Scientist: The target is a DUF2787 domain-containing protein from Acinetobacter.

Target sequence: MKFSILDYKVLQFVFRADDQIIRFFNKPKKSDILPVKVKIVIPNEEEASGKEFLLIFRIDAKDFLGELEDGFFQLHFVVRFGAEEIIPENFDKTDWLESSLTEKGFPLVVSWLNNFFVNSGYNTYFTNNYHFEEM

Starting minibinder: RRRIIIRISLDENDNYNVEVIDDDDEELDEEEEEEILEEALLAILALEAFGPKGARVILPDPLRIEDDDDDDDDD

Here is the predicted structure of the unmutated complex.
Amino acid sequence: MKFSILDYKVLQFVFRADDQIIRFFNKPKKSDILPVKVKIVIPNEEEASGKEFLLIFRIDAKDFLGELEDGFFQLHFVVRFGAEEIIPENFDKTDWLESSLTEKGFPLVVSWLNNFFVNSGYNTYFTNNYHFEEM
Amino acid sequence: RRRIIIRISLDENDNYNVEVIDDDDEELDEEEEEEILEEALLAILALEAFGPKGARVILPDPLRIEDDDDDDDDD
């Protein structure tokens, strides 16, 4: 199945640096594993022709740094996709979700993060080679 | 693995209606209910931002709570 990214929006981004967050994001440039949670939103067919869906990506610092005392990092990033076929009711059980779709959406999220951190004076850089699961 | 589906619709009074669909018939504990409410609110915000008024939200088990590394390797 071929998908296209139609647009995206950041719905929430909260960032408060502390020593743990600063040390993490000032690491030398290397491939890092970035834990990302994803959920699927499938609009009703009468509203979106049945060929569009959203992936909501959630990144939370506690998932890779543990509990934080003062720092905070949370991103909710939504990507809207178009498909060539009507989205099946069992979309989450198809091969589309496990590999190809998250790989197409995730690079966009990583690019947004890298732009934020470069513009914010940090030295870290996430690569596009990162996936939820290395398989 | 537990699969949770949240059905969201907007009625004529501009009220969102949220229905949790769970095949296990198990009661959700307080932490699970709070998590599902948070996911529903975020999905509603996404619907408002992109235009649709109703949707099904799918919380895939491996993508909602656990990574591939959450299998106990105690063997």

Every structure and outcome here comes from computation, with nothing measured experimentally.

The first step mutates the binder's Leu10 to Val, Pro52 to Leu and Pro62 to Arg. What happens?

Colleague: Predicted binding is essentially unchanged, so the starting design remains the parent sequence. Leu52, in a loop, rests against the target's Pro43 just as proline does. Position 10 stays clear of the target, and Arg62 only grazes it.

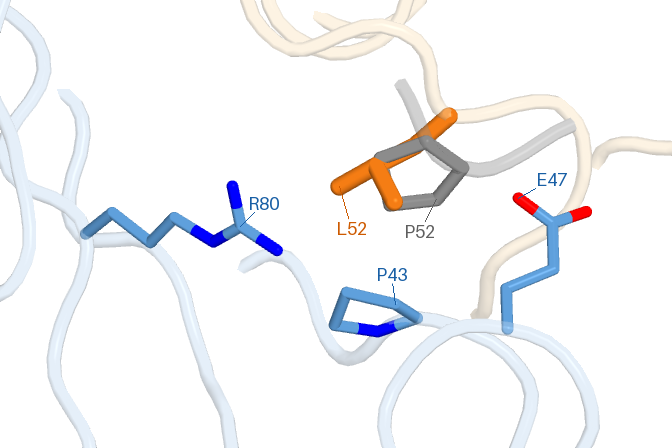
Pro52 to Leu is shown near Pro43, Glu47 and Arg80, with old side chains gray, new ones orange and target residues blue. Only one of the repeated predictions is pictured each time, with dashes for its possible hydrogen bonds; the discussion ignores those that don't recur across predictions.

Scientist: What about Leu42 to Arg and Phe50 to Met in the first helix, with Pro52 to Leu?

Colleague: The prediction is about level, and none is kept. In a shifted pose, Arg42 gives up the target's Leu11 and Ile56 and sits near its positively charged Lys39 and Arg58. Met50 retains most of phenylalanine's contacts, while Leu52 adds the target's Glu47, Leu54 and Arg80. Gains and losses may cancel.

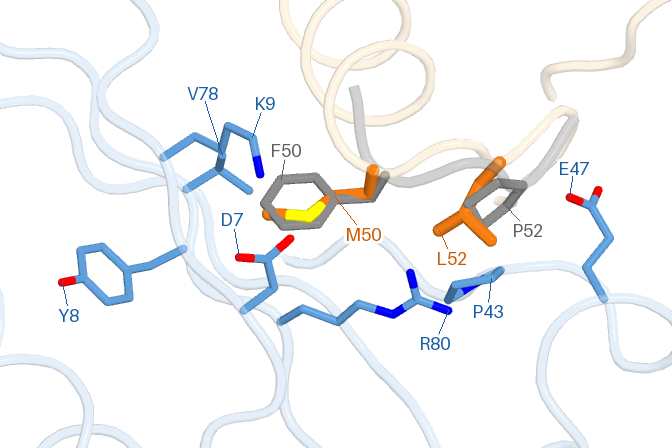
Phe50 to Met and Pro52 to Leu appear with target Asp7, Pro43, Val78 and Arg80.

Scientist: And Ala49 to Leu with Pro52 to Tyr?

Colleague: That comes out ahead in the prediction and becomes the parent sequence. The pose shifts, with Leu49 on the target's Lys9, as alanine was. Tyr52 reaches beyond the target's Pro43 to Glu47, Leu54 and Arg80, and hydrogen bonds to Glu52. A ring with a polar tip plausibly suits this mixed surface, though either mutation could be responsible.

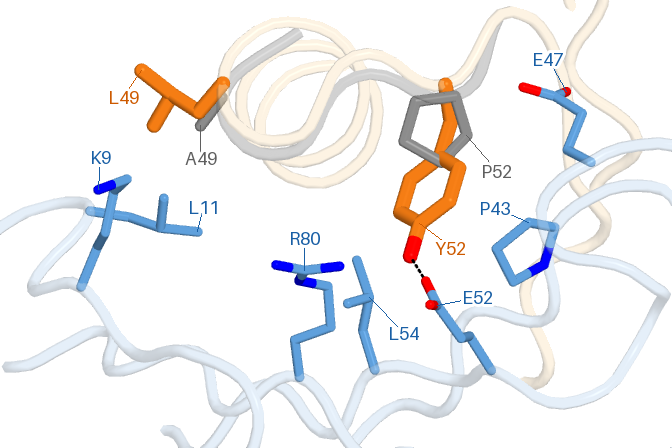
Pro52 to Tyr and Ala49 to Leu are drawn with target Lys9, Pro43, Glu52 and Leu54.

Scientist: How does the helix take Glu39 to Asp, Leu42 to Ile and Phe50 to Tyr?

Colleague: Predicted binding is improved, and all three join the parent sequence. Asp39 preserves the salt bridges to the target's Lys39 and Arg58. Where Leu42 in the parent touches only the target's His76, Ile42 also meets Leu11, Gln12, Lys39 and Ile56. Tyr50 stays on the target's Leu54, Val78 and Arg80 and adds a hydrogen bond to Asp7. The binder's Glu35 also pairs with target Lys37 and Arg58. Any of these could contribute.

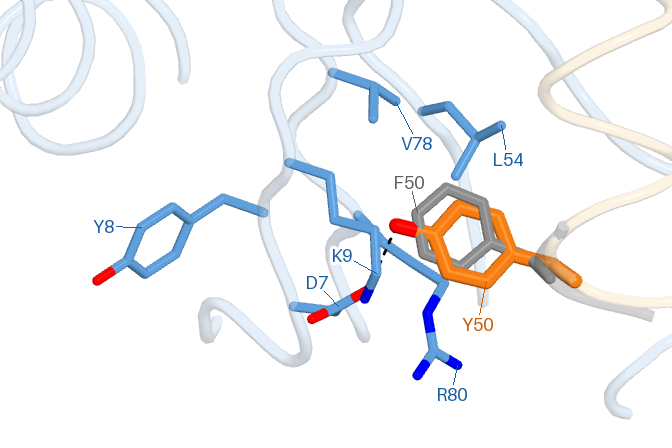
Phe50 to Tyr is shown among target Asp7, Leu54, Val78 and Arg80.

Scientist: Next are Ala55 to Lys and Ile58 to Arg in the third strand, plus Ile65 to Ala.

Colleague: By the model, this is far less likely to bind, so we discard it. The pose moves and none of the three holds a steady contact. Position 58 loses its packing and its backbone hydrogen bond with the target's Ile40, suggesting that the pairing between binder and target strands is disrupted.

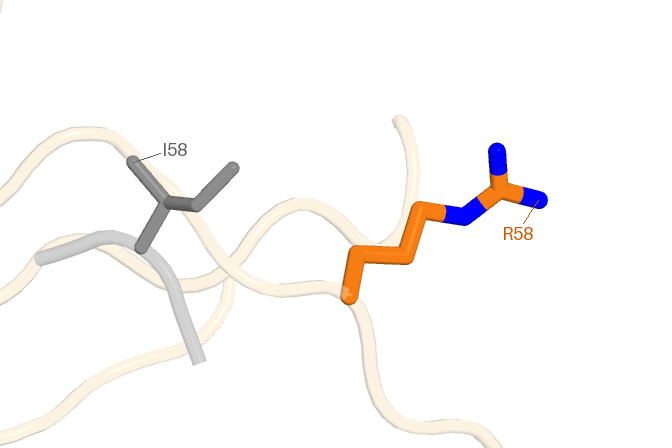
Ile58 to Arg is shown with the old binder laid onto the new pose and no target residue close enough to draw.

Scientist: What do Ala55 to Ser and Leu59 to Ala do?

Colleague: They are predicted to diminish binding sharply and are dropped. Ser55 skims the target from Val41 to Asn44, like alanine, and Ala59 still touches target Lys39, although the binder's Pro60 loses that lysine. The contacts don't explain so large a fall.

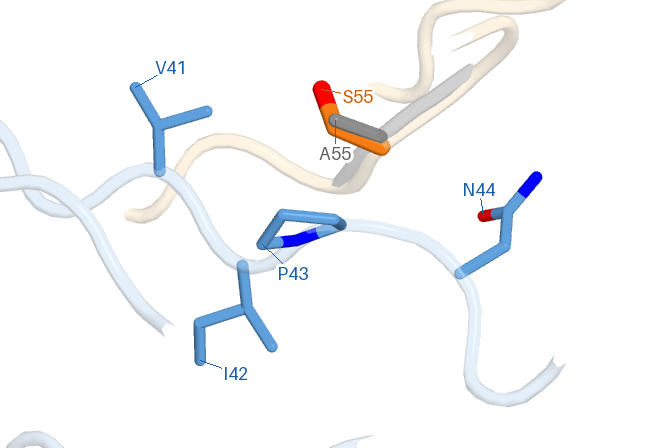
Ala55 to Ser appears beside target Val41, Ile42, Pro43 and Asn44.

Scientist: Suppose we take Asp39 to Glu, Tyr50 to Phe and Tyr52 to Pro.

Colleague: The design falls far behind in the prediction, and the parent sequence stands. Glu39 keeps the salt bridges, but Phe50 cannot hydrogen bond to the target's Asp7. Pro52 retreats to the target's Pro43, giving up Glu47, Leu54 and the bond to Glu52. The tyrosines may matter jointly, but this step cannot separate them from position 39.

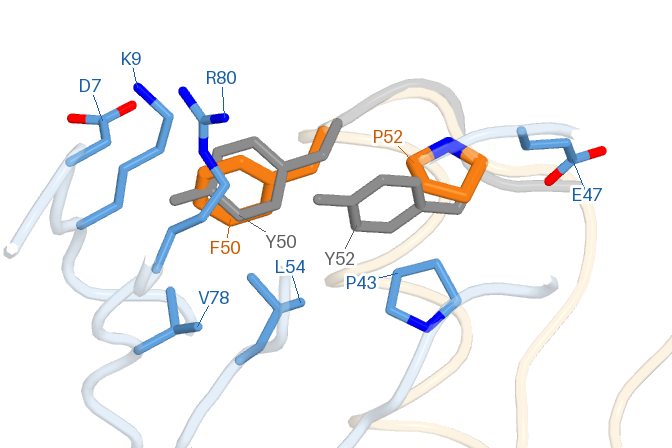
Tyr50 to Phe and Tyr52 to Pro are drawn with target Asp7, Pro43, Glu47 and Leu54.

Scientist: And Tyr52 to Leu with Ile58 to Ala?

Colleague: Predicted binding holds steady, and neither is adopted. Leu52 keeps the target's Pro43 and Glu47 without the bond to Glu52, so that bond seems dispensable here. Ala58 trades packing on target Ile40 and Asp92 for Phe91 but keeps its backbone bond to Ile40, which may count for more than side-chain size.

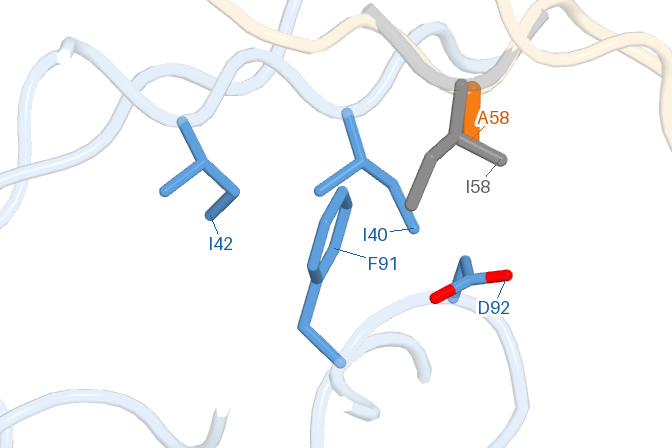
Ile58 to Ala is shown near target Ile40, Ile42, Phe91 and Asp92.

Scientist: What follows from Leu47 to Gln, Leu63 to Met and Asp67 to Pro?

Colleague: Predicted binding is reduced, so they are left out. Met63, previously peripheral, gains a backbone bond to the target's Val36 and packs against Val38 and Leu101, and Pro67 meets target Ser31. But the pose shifts, Gln47 loses leucine's light touch on target Val41, and the binder's Pro60 leaves target Lys37 and Lys39. The new loop contacts may come at the expense of the existing fit.

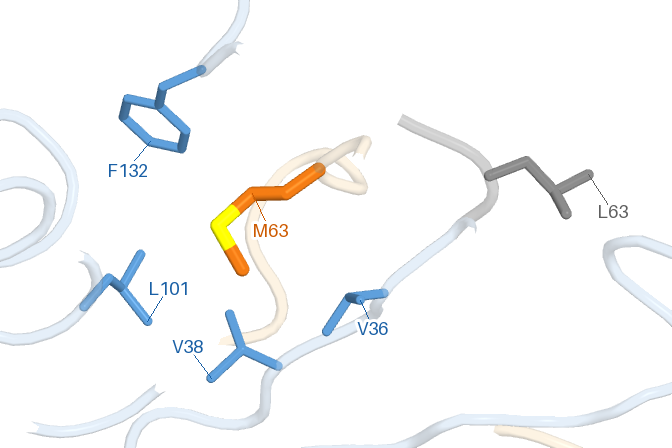
Leu63 to Met appears with target Val36, Val38 and Leu101, with the old binder laid onto the new pose.

Scientist: How about Gly54 to Asp and Arg56 to Met?

Colleague: The model finds it about as likely to bind, and the parent sequence stays. Both strand positions keep their backbone bonds, to the target's Asn44 and Ile42 respectively. Met56 packs against target Glu89, replacing arginine's hydrogen bond to that backbone. Asp54 seems tolerated despite the like charge of target Glu47 nearby.

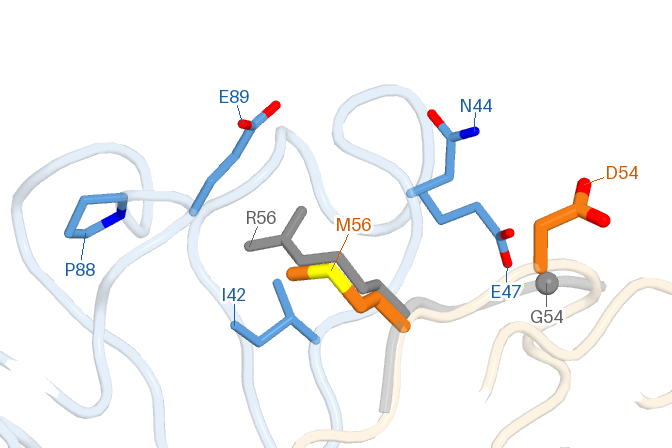
Arg56 to Met and Gly54 to Asp are shown with target Ile42, Asn44, Glu47 and Glu89.

Scientist: Then Ile42 to Ala, Ala55 to Asn and Ile65 to Val?

Colleague: Predicted binding drops steeply, and we keep none. Ala42 only brushes the target's Leu11 and Ile56, losing Gln12, Lys39 and His76. Asn55 and Val65 make only glancing contact, like their predecessors. Lost helix packing is a plausible cause, but Ala55 is again replaced in a large fall.

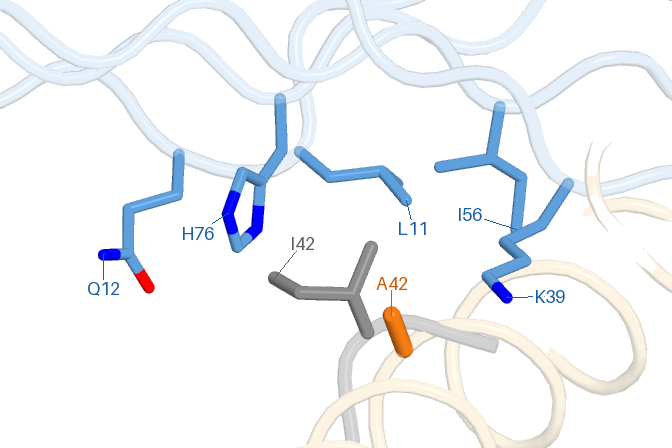
Ile42 to Ala is drawn among target Leu11, Gln12, Lys39, Ile56 and His76.

Scientist: What of Glu38 to Ile, Ile42 to Lys and Lys53 to Gln?

Colleague: That comes out behind in the prediction and is set aside. Ile38 forfeits a salt bridge to the target's Arg58. Lys42 hydrogen bonds to target Gln12 but leaves the nonpolar Leu11 and Ile56, while Gln53 keeps the backbone bond to target Glu47. Removing an acid and adding a base probably suits this positive patch poorly.

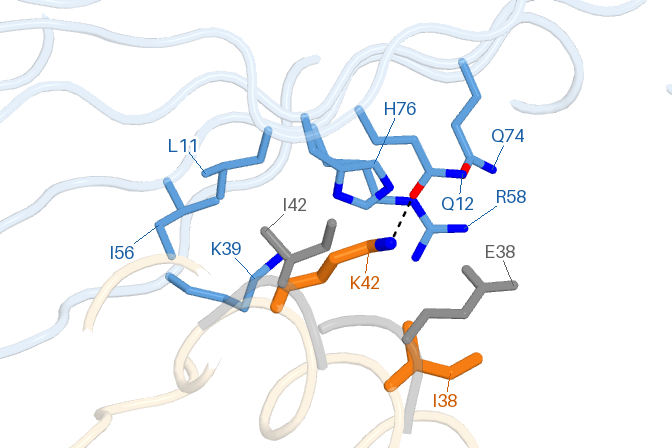
Ile42 to Lys and Glu38 to Ile appear with target Leu11, Gln12, Ile56 and Arg58.

Scientist: And Ala43 to Leu, Gly54 to Phe and Arg56 to Leu?

Colleague: The model makes binding less likely, so the parent sequence is retained. Leu43 gains packing on the target's Lys39, Phe54 on Asn44 and Leu56 on Glu89, with the strand pairing intact. However, the binder's Glu35 loses target Arg58, and its Ile42 loses target Ile56. The added bulk may unsettle the helix.

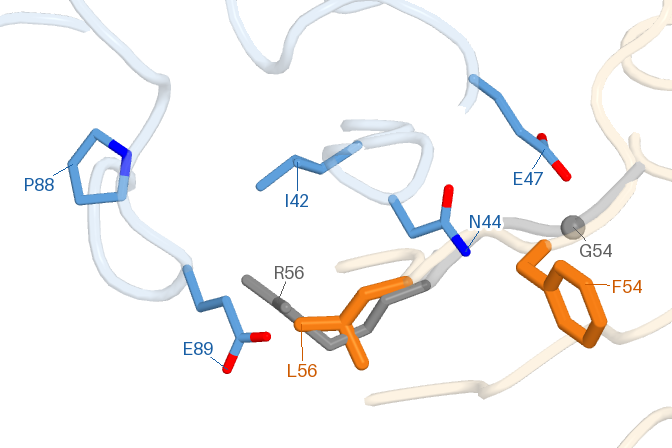
Arg56 to Leu and Gly54 to Phe are shown beside target Ile42, Asn44 and Glu89.

Scientist: What happens with Tyr52 to Arg, Ala55 to Glu and Asp67 to Tyr?

Colleague: A large loss of binding is predicted, and they are rejected. Arg52 forms a salt bridge with the target's Glu52 but leaves Leu54 and approaches the like-charged Arg80. Glu55 presses on target Pro43 and Asn44, and in the shifted pose the binder's Gly54 loses its bond to Asn44. Tyr67 finds a new aromatic patch around target Phe24 and Phe126, apparently without compensating.

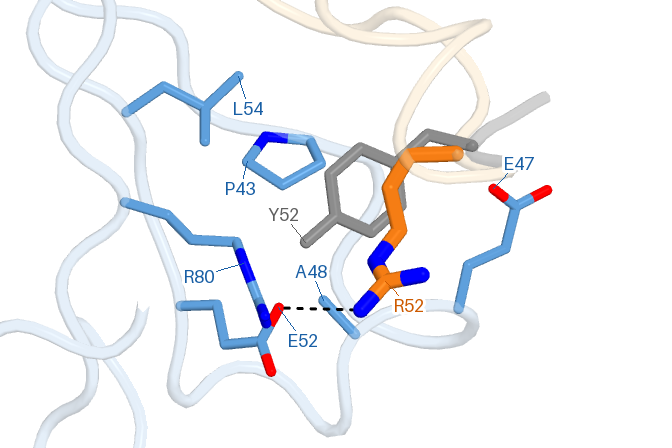
Tyr52 to Arg is drawn with target Pro43, Glu52, Leu54 and Arg80.

Scientist: And Ile42 to Asn with Ala46 to Tyr?

Colleague: The pair is predicted to diminish binding and isn't carried forward. Tyr46 turns alanine's faint contact into packing on the target's Leu11, Val41, Ile56 and Val78, with a hydrogen bond to His76. Yet Asn42 hardly reaches the target, the pose moves, and the binder's Glu35 and Asp39 lose their salt bridges to target Arg58. Those losses may outweigh the ring's gains.

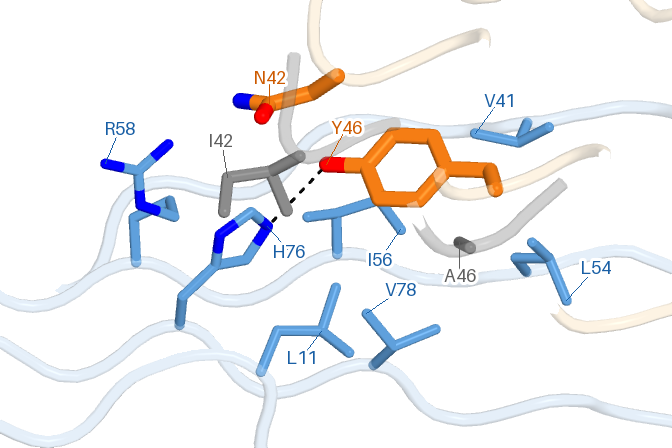
Ala46 to Tyr and Ile42 to Asn appear among target Leu11, Ile56, Arg58 and His76.

Scientist: How do Gly54 to Ala and Val57 to Glu fare?

Colleague: They come out behind in the prediction and are dropped. Ala54 keeps the backbone bond to the target's Asn44. Glu57 reaches target Lys39 without a salt bridge and puts a charge against Val41, where valine offers a nonpolar match. That mismatch is a possible cause, though it isn't tested alone.

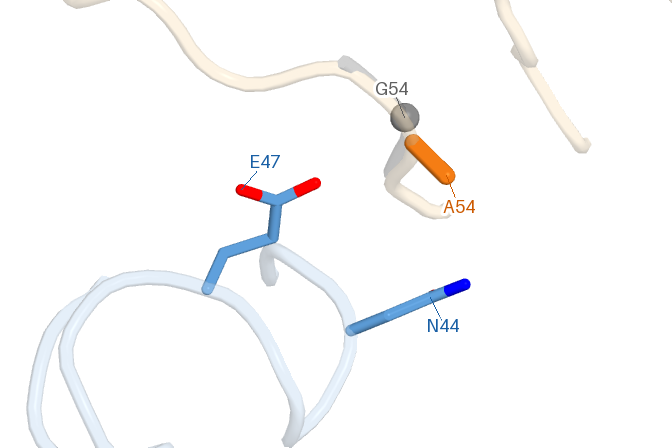
Gly54 to Ala is shown with target Asn44 and Glu47.

Scientist: What about Gly54 to Asp with Pro62 to Leu?

Colleague: Predicted binding is much the same, and neither is kept. Asp54 adds a hydrogen bond to the target's Asn44 alongside the backbone pairing, and Leu62 sits more firmly on target Lys37 than proline does, without evident benefit.

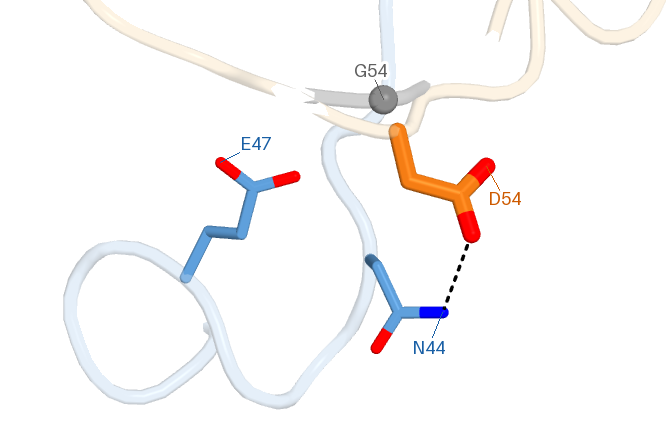
Gly54 to Asp is drawn beside target Asn44 and Glu47.

Scientist: Which design is best overall?

Colleague: The parent sequence from step four, carrying Glu39 to Asp, Leu42 to Ile, Ala49 to Leu, Phe50 to Tyr and Pro52 to Tyr. It comes out far ahead of the start in the prediction, with a confidently modelled interface.

Final sequence: RRRIIIRISLDENDNYNVEVIDDDDEELDEEEEEEILEDALIAILALELYGYKGARVILPDPLRIEDDDDDDDDD

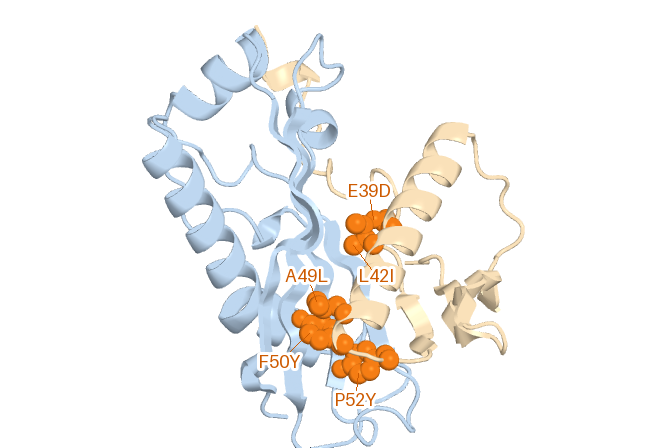
The final complex shows the target in pale blue, the binder in pale orange and side chains differing from the start as orange spheres.

Scientist: So what does this target want from a binder?

Colleague: The predictions favor a helix against its sheet and a strand paired along its edge. The helix presents acids at 35, 38 and 39 to the target's Lys37, Lys39 and Arg58, a branched nonpolar Ile42 to its Leu11, Ile56 and His76, and Leu49 to its Lys9. Tyrosines at 50 and 52 combine packing around target Leu54 with hydrogen bonds to Asp7 and Glu52, though leucine can serve at 52.

Binder positions 54, 56 and 58 bond through their backbones to target Asn44, Ile42 and Ile40, and tolerate some side-chain variety. Between them, the predictions favor a small Ala55 and a nonpolar Val57. Every design replacing Ala55 falls far behind, although always with other mutations present. The results also argue against swapping Ile42 for a small or polar residue, losing salt bridges to target Arg58, and gaining loop contacts at the cost of the established pose.